The binder covers a patch of a YCII-related domain-containing protein from the Terrabacteria group: one face of a helix, the loop and strand that follow it, and a few charged side chains nearby. The binder is an antibody Fv, numbered sequentially along each chain.

Target sequence: MRYMLTFYAIEDEWMALPQSEREAGVADIGKWFAEHAGSGRIVEGHRLARGTKTVRLGRVRKKDLPMVSDGPFIEAKESVGSYAVVDVKDEDEAIAIAKRWPGGGAVEVRPVAD

Starting binder: VH: DVQLQESGPSLVKPSQTLSLTCSVTGDVNDDYASSWIRKFPGNRLEYMGYVNYAGRPFYNPSLKSRISITRDTSKNQYYLDLNSVTTEDTATYYCANGILEYWGQGTLVTVSA VL: DIVLTQSPATLSVTPGNSVSLSCRASQSGGIFLHWYQQKSHESPRLLIKFISQRASGIPSRFSGSGSGTDFTLSINSVETEDFGMYFCQQQSGNRYTFGGGTKLEIK

Structure prediction before any mutation:
């Protein structure tokens, strides 16, 4: 069964760490990906760079004019820093591997509709 | 310390199915994915696909209509079937585990009339 | 599709000299960039995993570096047993791509 894991972080908390601790955290995230890639659990996943833009499409089934703005759609301290799509046996396993995410913050675990 | 060994025919006729077995011995880890890779004449490597820890396969899109990768954990074996082969499928075939850190010896398969 | 371009295709070197092998990806795969050595009549051997981590048993004269789409394998003081083919490989999710290889040969 496939799940999308969305890894939310507070960037200011990350940038407040000493550089060596930020580098160690990135390395730990890489180990998390490496472990689950070796078993074939990772279908897709990346760390995401800065520079979010939002395209607003308006109301469903209306012909509203699209608009583009800088920044995320929802303004919050938390932002998506990484994502993964995983293929695991069940939701309990998806949650178990998400609990081991070393990046802090929060992880949303959402089943893929197919 | 794990060992992988490919086995199967060395000669296959065009239009037939190429079937290979990868046998795993030593410190077998059922949690590893198992992959198939082939090397063509001229030293080009092609990743063919894998079967994951739970038995779910993923294939190179260029092969997906012709390829099947399966596993039998009770035998510590992984299988490659490649349908409708042509002379272009002549290659050395390798199995590998994990992030491709453990490789078999390779087996040359020639597709010829 | 991800394409890995390795250069040069052939690199001639006198033992004792140092060399650098280039791998350029058409798309970033993050840290999932690995290097393999294949000598004549042998299976590929993992040298460097995750851009810069030497695999178990690999001599310290081998090192990897790079980020984004540009990666380098360095061999300091090449030894006669180092001659052969070198491949980079990128994993992007469940998609694996090998580069075309660099042949390292004696000058």
């Amino acid at each position: 069964m496939r799940y999308m894991l969305t890894f939310y972080a507070i960037e200011d908390e990350w940038m407040a760490l000493p550089q060596s601790e930020r580098e160690a955290g990135v390395a730990d995230i890489g180990k998390w990906f490496a472990e689950h890639a070796g078993s074939g659990r990772i279908v897709e996943g990346h760390r995401l760079a800065r520079g979010t833009k939002t395209v607003r499409l308006g109301r469903v089934r209306k012909k509203d004019l699209p608009m583009v703005s800088d920044g995320p759609f929802i303004e919050a301290k938390e932002s998506v820093g990484s994502y993964a799509v995983v293929d695991v046996k069940d939701e309990d396993e998806a949650i178990a591997i998400a609990k081991r995410w070393p990046g802090g913050g929060a992880v949303e675990v959402r089943p893929v509709a197919d | 310390d794990v060992q992988l060994q490919e086995s199967g025919p060395s000669l296959v006729k065009p239009s037939q199915t190429l079937s290979l077995t990868c046998s795993v011995t030593g410190d077998v880890n059922d949690d590893y994915a198992s992959s198939w890779i082939r090397k063509f004449p001229g030293n080009r490597l092609e990743y063919m696909g894998y079967v994951n820890y739970a038995g779910r396969p993923f294939y190179n899109p260029s092969l997906k209509s012709r390829i099947s990768i399966t596993r039998d954990t009770s035998k510590n074996q992984y299988y490659l079937d490649l349908n409708s082969v042509t002379t272009e499928d002549t290659a050395t075939y390798y199995c590998a585990n994990g992030i491709l850190e453990y490789w078999g010896q390779g087996t040359l398969v020639t597709v010829s009339a | 599709d991800i394409v890995l371009t390795q250069s040069p295709a052939t690199l001639s070197v006198t033992p004792g000299n140092s060399v650098s092998l280039s791998c350029r990806a058409s798309q970033s795969g993050g840290i999932f960039l690995h290097w393999y050595q294949q000598k004549s009549h042998e299976s590929p051997r993992l040298l460097i995993k995750f851009i810069s981590q030497r695999a178990s048993g690999i001599p310290s004269r081998f090192s990897g570096s790079g980020s984004g789409t540009d990666f380098t394998l360095s061999i300091n003081s090449v030894e006669t047993e180092d001659f052969g083919m070198y491949f980079c490989q990128q994993q992007s999710g469940n998609r694996y791509t090998f580069g075309g290889g660099t042949k390292l040969e004696i000058k």

All structures and binding changes here are computed predictions, not experimental observations. Binder residues are labelled heavy-chain or light-chain, and all others are the target's. Each variant is built on and compared with the incumbent, the best design so far.

## Variant 1: Both CDR3 loops

Problem: Heavy-chain G98 grazes G38, light-chain Q91 grazes A37, and light-chain G93 brushes I42, V43 and E44. What do heavy-chain G98->N and light-chain Q91->V and G93->R do?

Solution: Computed binding is about level, so the incumbent stays. The asparagine hydrogen-bonds to the A37 backbone and the arginine packs against E44, while the valine makes no steady contact. Heavy-chain A33 loses its backbone bond to G38, which may offset the gains.

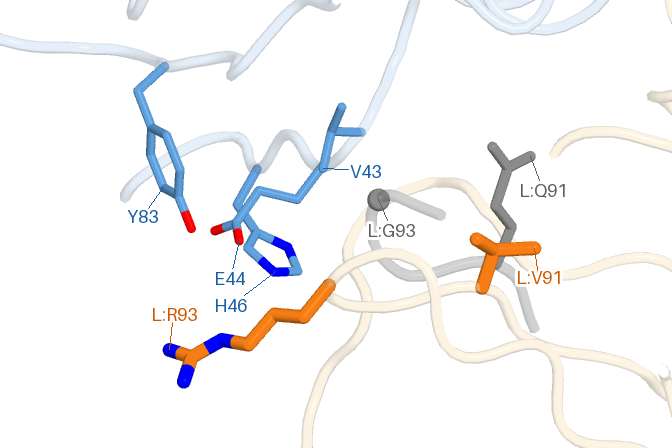
Light-chain G93->R and Q91->V near V43, E44 and H46, with old side chains gray, new ones orange and target residues blue. Only one of the repeated predictions is pictured each time, with dashes for its possible hydrogen bonds; the text counts only contacts that most of the models share.

## Variant 2: Both CDR1 loops

Problem: Heavy-chain D31 forms a salt bridge with R41, heavy-chain A33 bonds to the G38 backbone and rests on S39, and light-chain G29 skims H46. How do heavy-chain D31->F and A33->S fare with light-chain G29->N?

Solution: The modelled interface deteriorates sharply, and the binder can no longer be placed reliably. Phenylalanine cannot pair with the charge of R41, a plausible cause, though the other mutations may contribute.

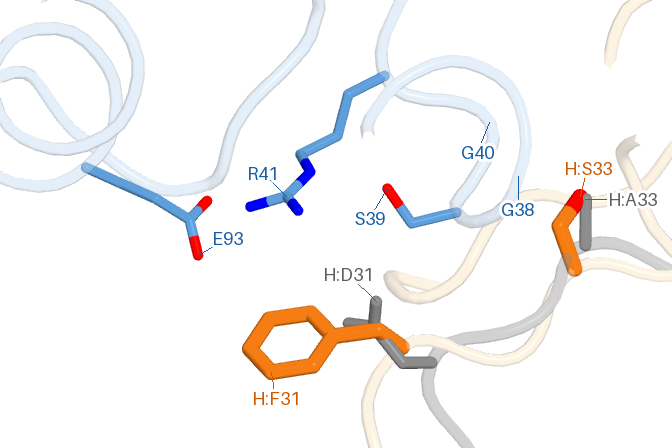
Heavy-chain D31->F and A33->S beside G38, S39 and R41.

## Variant 3: Two tryptophans

Problem: Heavy-chain D31 pairs with R41, and light-chain N94 makes a backbone hydrogen bond with V43. What follows from heavy-chain D31->W and light-chain N94->W?

Solution: Predicted affinity is far lower, with no dependable pose. Again an aromatic ring replaces the acid facing R41, which suggests that bulk is no substitute for charge there, although either tryptophan could be responsible.

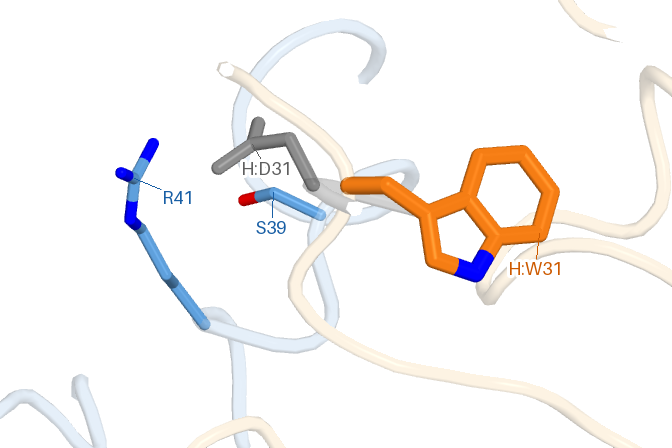
Heavy-chain D31->W next to S39 and R41.

## Variant 4: CDR-H2 and CDR-L3

Problem: Heavy-chain Y53 packs against S39, R41, K89 and E93, hydrogen-bonding to E93 and to the backbones of S39 and K89. Light-chain G93 lightly touches I42 to E44. What about heavy-chain Y53->N with light-chain G93->D?

Solution: This variant is predicted to bind much worse, and its placement is uncertain. Asparagine is probably too short to span the tyrosine's partners, and the aspartate may be repelled by E44.

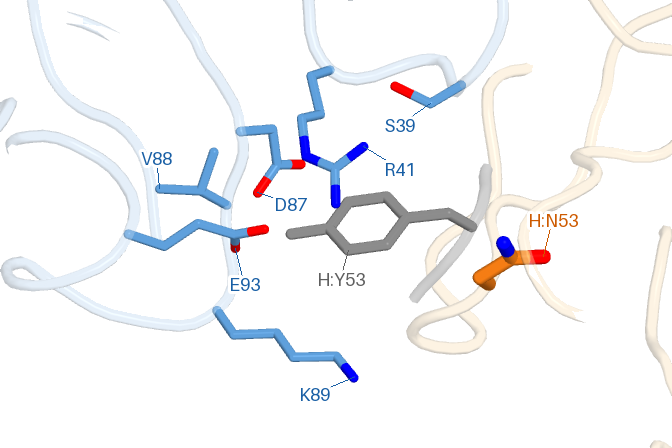
Heavy-chain Y53->N, overlaid on the incumbent's pose, among S39, R41, K89 and E93.

## Variant 5: Two aromatic positions

Problem: Heavy-chain Y53 links S39 and R41 to K89 and E93, while light-chain F32 lies against F33 and A37 of the target helix. What if heavy-chain Y53->N is paired with light-chain F32->M?

Solution: Computed binding goes down steeply, again without a trustworthy pose. The mutation shared with the previous variant points to the missing tyrosine, though it is not tested alone.

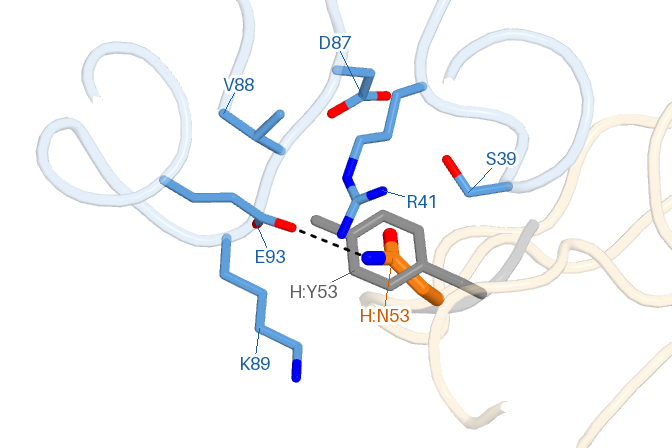
Heavy-chain Y53->N with S39, R41, K89 and E93 around it.

## Variant 6: Threonine and leucine

Problem: Heavy-chain P57 has no steady target contact, and light-chain F32 rests on the target's F33 and A37. How does the design respond to heavy-chain P57->T and light-chain F32->L?

Solution: The modelled interface improves, and both mutations enter the incumbent. The leucine packs along strand residues I42, V43 and E44. Next door, light-chain I31 gains packing on G45 and H46 and a backbone hydrogen bond with G45. A compact, branched side chain seems to let CDR-L1 settle against the strand. The threonine makes no steady contact, but an indirect effect remains possible.

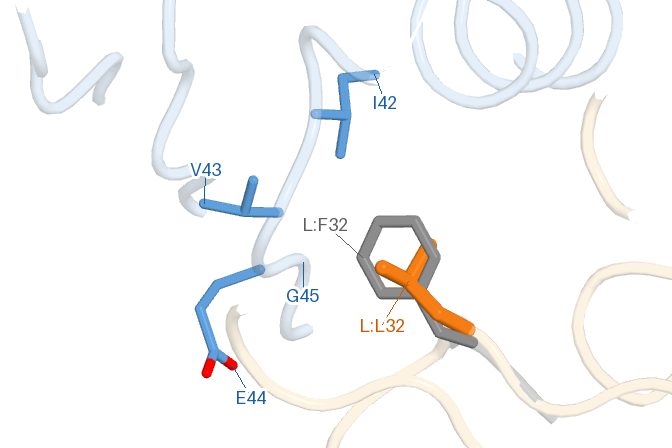
Light-chain F32->L along I42, V43, E44 and G45, with the old binder overlaid on the new pose.

## Variant 7: Glycine, valine and serine

Problem: Heavy-chain D31 pairs with R41, heavy-chain I99 packs on A37, and light-chain G30 brushes G45 and H46. What comes of heavy-chain D31->G and I99->V plus light-chain G30->S?

Solution: The set is predicted to weaken binding. The pose shifts, the new glycine and valine only graze the target, and the serine has no steady contact. Light-chain I31 loses its hold on F33 and G45. Giving up both the salt bridge and helix packing probably loosens the fit.

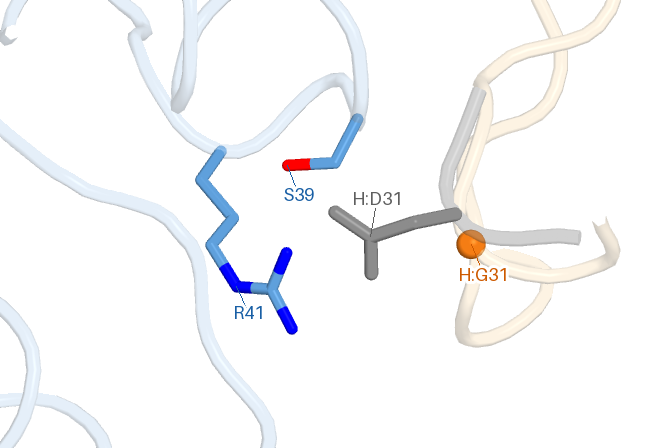
Heavy-chain D31->G opposite S39 and R41.

## Variant 8: Neighbours in CDR-L1

Problem: Light-chain I31 packs on F33, G45 and H46 and bonds to the G45 backbone, while light-chain L32 lines I42 to E44. What is the effect of light-chain I31->R and L32->Y?

Solution: Predicted affinity drops a long way. In a shifted pose, the arginine merely brushes V26 and the tyrosine packs on the target's F33. Both leave the strand, suggesting that these larger side chains do not fit against it.

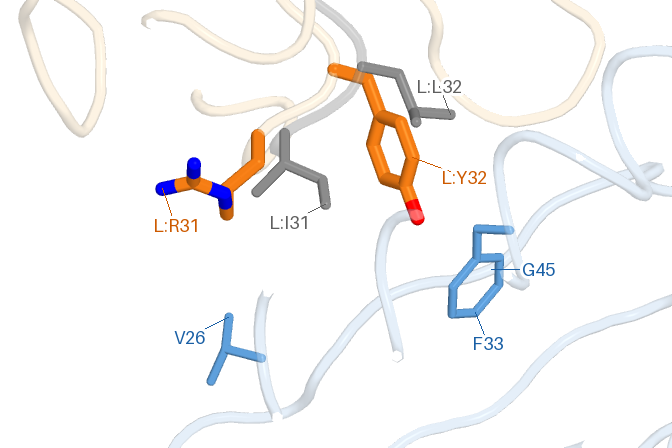
Light-chain I31->R and L32->Y near V26, F33 and G45, with the old binder overlaid on the new pose.

## Variant 9: Aspartate and glycine

Problem: Heavy-chain A54 packs on K89, and light-chain N94 now hydrogen-bonds to R2. Where do heavy-chain A54->D and light-chain N94->G lead?

Solution: Predicted affinity is essentially unchanged, and neither mutation is kept. The aspartate only grazes K89, forming no salt bridge, and the glycine skims V43. Hydrogen bonds from light-chain S92 and G93 to E44 vanish, perhaps balanced by new ones from heavy-chain R56 and light-chain Q91 to the D87 and I42 backbones, respectively.

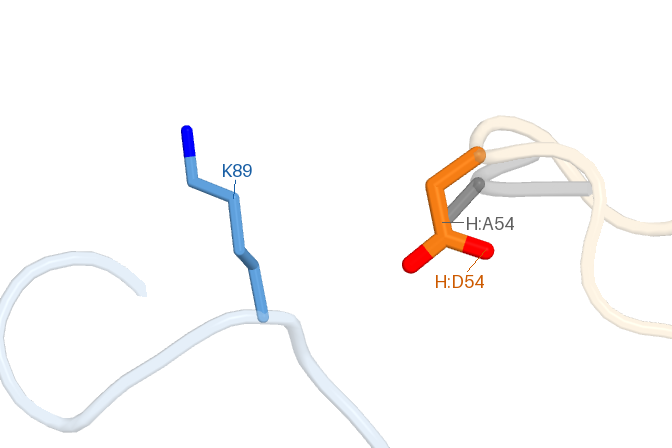
Heavy-chain A54->D beside K89.

## Variant 10: Along the target strand

Problem: Light-chain I31 sits against F33, G45 and H46, whereas light-chain Q91 just reaches I42 and V43. How do light-chain I31->A and Q91->D perform?

Solution: Computed binding falls heavily, and no convincing pose emerges. Alanine likely leaves the isoleucine's space unfilled, and the aspartate may bring an unwelcome charge to a strand that already carries E44.

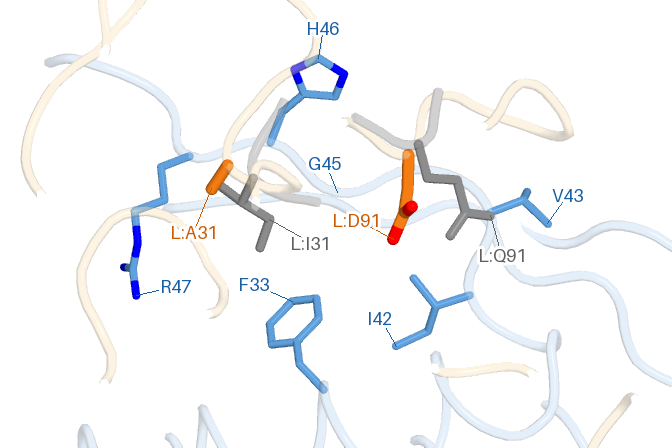
Light-chain I31->A and Q91->D, overlaid on the incumbent's pose, near F33, I42, V43, G45 and H46.

## Variant 11: Smaller CDR1 side chains

Problem: Heavy-chain Y32 brushes G38 and S39, heavy-chain A33 bonds to G38 and packs on S39, and light-chain I31 contacts F33, G45 and H46. What happens with heavy-chain Y32->G and A33->G alongside light-chain I31->V?

Solution: The variant is predicted to bind far worse and cannot be positioned with confidence. Consecutive glycines may make CDR-H1 too flexible, and valine offers less packing surface than isoleucine. The effects cannot be separated.

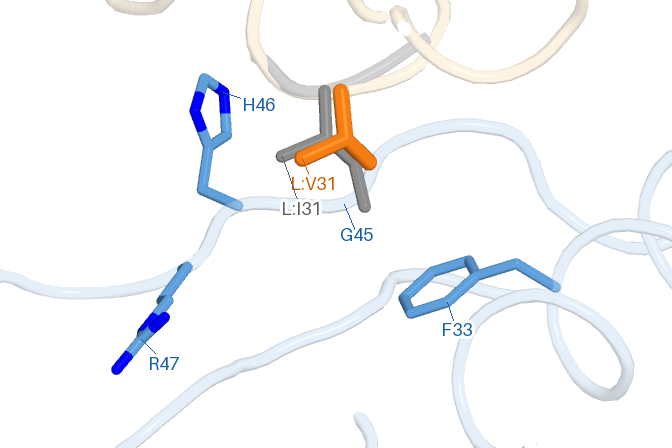
Light-chain I31->V facing F33, G45 and H46.

## Variant 12: CDR-L3 and heavy-chain position 56

Problem: Heavy-chain R56 packs and forms a salt bridge with D87, light-chain Q91 grazes I42 and V43, and light-chain N94 bonds to R2. What do heavy-chain R56->K and light-chain Q91->R and N94->Y bring?

Solution: Computed binding goes up, and all three are carried forward. The lysine keeps the salt bridge. The arginine hydrogen-bonds to the I42 backbone, the tyrosine hydrogen-bonds to D87, and both pack on V43. Long side chains ending in hydrogen-bond donors seem to suit this spot, where a hydrophobic surface adjoins acceptors, though no single mutation can take the credit.

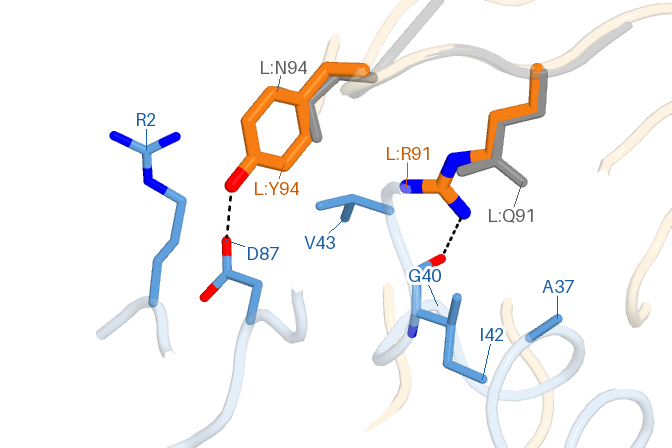
Light-chain Q91->R and N94->Y around I42, V43 and D87.

## Variant 13: Phenylalanine and arginine

Problem: Heavy-chain Y53 packs among S39, R41, K89 and E93 and hydrogen-bonds to all but R41. Light-chain G30 skims G45 and H46. How do heavy-chain Y53->F and light-chain G30->R turn out?

Solution: The pair is predicted to weaken binding greatly, leaving no reliable pose. Phenylalanine keeps the ring but lacks the hydroxyl, so the tyrosine's hydrogen bonding may matter. Alternatively, arginine could disrupt CDR-L1.

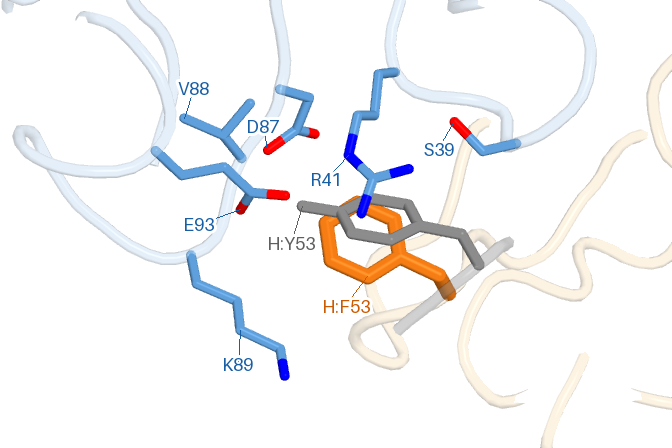
Heavy-chain Y53->F amid S39, R41, K89 and E93.

## Variant 14: The light-chain periphery

Problem: Light-chain L33 has no steady target contact, and light-chain Q53 only brushes G30. What results from light-chain L33->F and Q53->L?

Solution: Predicted affinity is higher, and this variant becomes the incumbent. The phenylalanine has no steady contact either, the leucine grazes V26 and G30, and light-chain F50 stops packing on A37. These contacts do not explain the gain, though better internal support for the loops is conceivable.

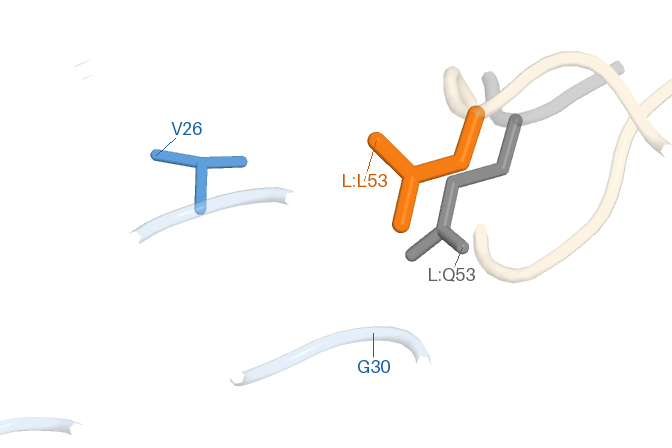
Light-chain Q53->L near V26 and G30.

## Variant 15: CDR-L1 and CDR-L3

Problem: Light-chain G29 skims E44 to H46, light-chain I31 holds F33, G45 and H46, and light-chain G93 hydrogen-bonds through its backbone to V43 and E44. What about light-chain G29->V, I31->T and G93->A?

Solution: The modelled interface deteriorates badly. All three new residues make only glancing contact, and light-chain L32 and S92 also let go of E44. Threonine may be too small and polar to replace isoleucine, while the added side chains may hinder the loops' present fit.

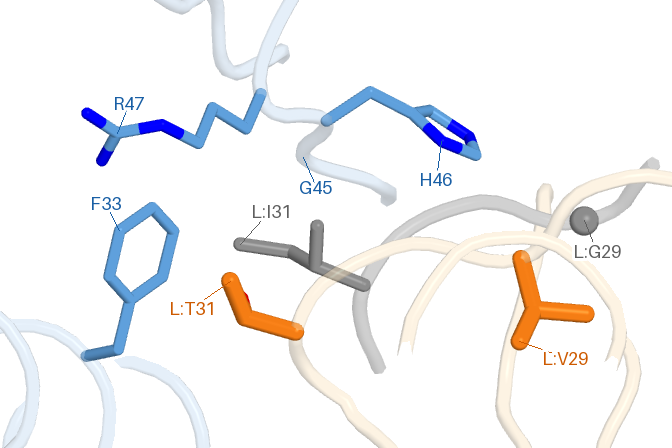
Light-chain I31->T and G29->V beside F33, G45 and H46.

## Variant 16: Glutamate and threonine

Problem: Light-chain L32 packs along I42 to E44, and light-chain Y94 packs on V43 and D87, hydrogen-bonding to the latter. How do light-chain L32->E and Y94->T compare?

Solution: Predicted affinity is much lower. The glutamate only brushes A37 and I42, the threonine has no steady contact, and light-chain S92 and G93 lose their bonds to the strand. An acid probably sits poorly beside I42, V43 and E44, and threonine lacks the reach of tyrosine.

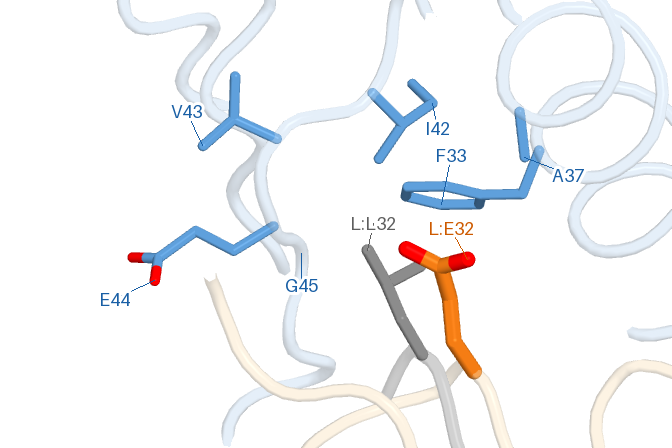
Light-chain L32->E near A37, I42, V43 and E44.

## What the predictions favor

The best design is variant 14, which has a confidently modelled interface and is predicted to bind far better than the start. It carries heavy-chain R56->K and P57->T and light-chain F32->L, L33->F, Q53->L, Q91->R and N94->Y.

Final binder: VH: DVQLQESGPSLVKPSQTLSLTCSVTGDVNDDYASSWIRKFPGNRLEYMGYVNYAGKTFYNPSLKSRISITRDTSKNQYYLDLNSVTTEDTATYYCANGILEYWGQGTLVTVSA VL: DIVLTQSPATLSVTPGNSVSLSCRASQSGGILFHWYQQKSHESPRLLIKFISLRASGIPSRFSGSGSGTDFTLSINSVETEDFGMYFCQQRSGYRYTFGGGTKLEIK

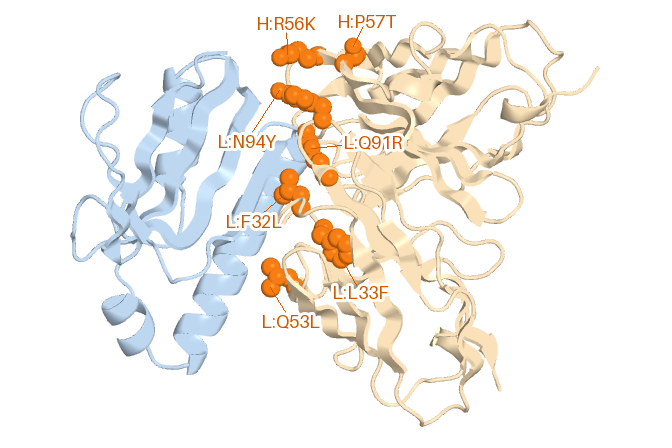
The final complex, with the target pale blue, the binder pale orange and side chains that differ from the start as orange spheres.

On the heavy-chain side, the predictions favor an acid at position 31 for R41, a positive charge at 56 for D87, and tyrosine at 53 reaching S39, K89 and E93. Heavy-chain A33 and I99 supply backbone bonding and nonpolar packing at the end of the helix.

Along the I42 to H46 strand, they favor branched hydrophobic side chains, light-chain I31 and L32, backed by hydrogen bonds from light-chain R91, S92 and G93. Light-chain Y94 spans V43 and D87, while light-chain F50 covers the target's F33 and A34.

Since mutations come in groups, the warnings are inferences: avoid removing the heavy-chain D31 charge or Y53 hydroxyl, shrinking or charging light-chain I31, putting an aromatic ring at light-chain position 32, or bringing acids close to E44.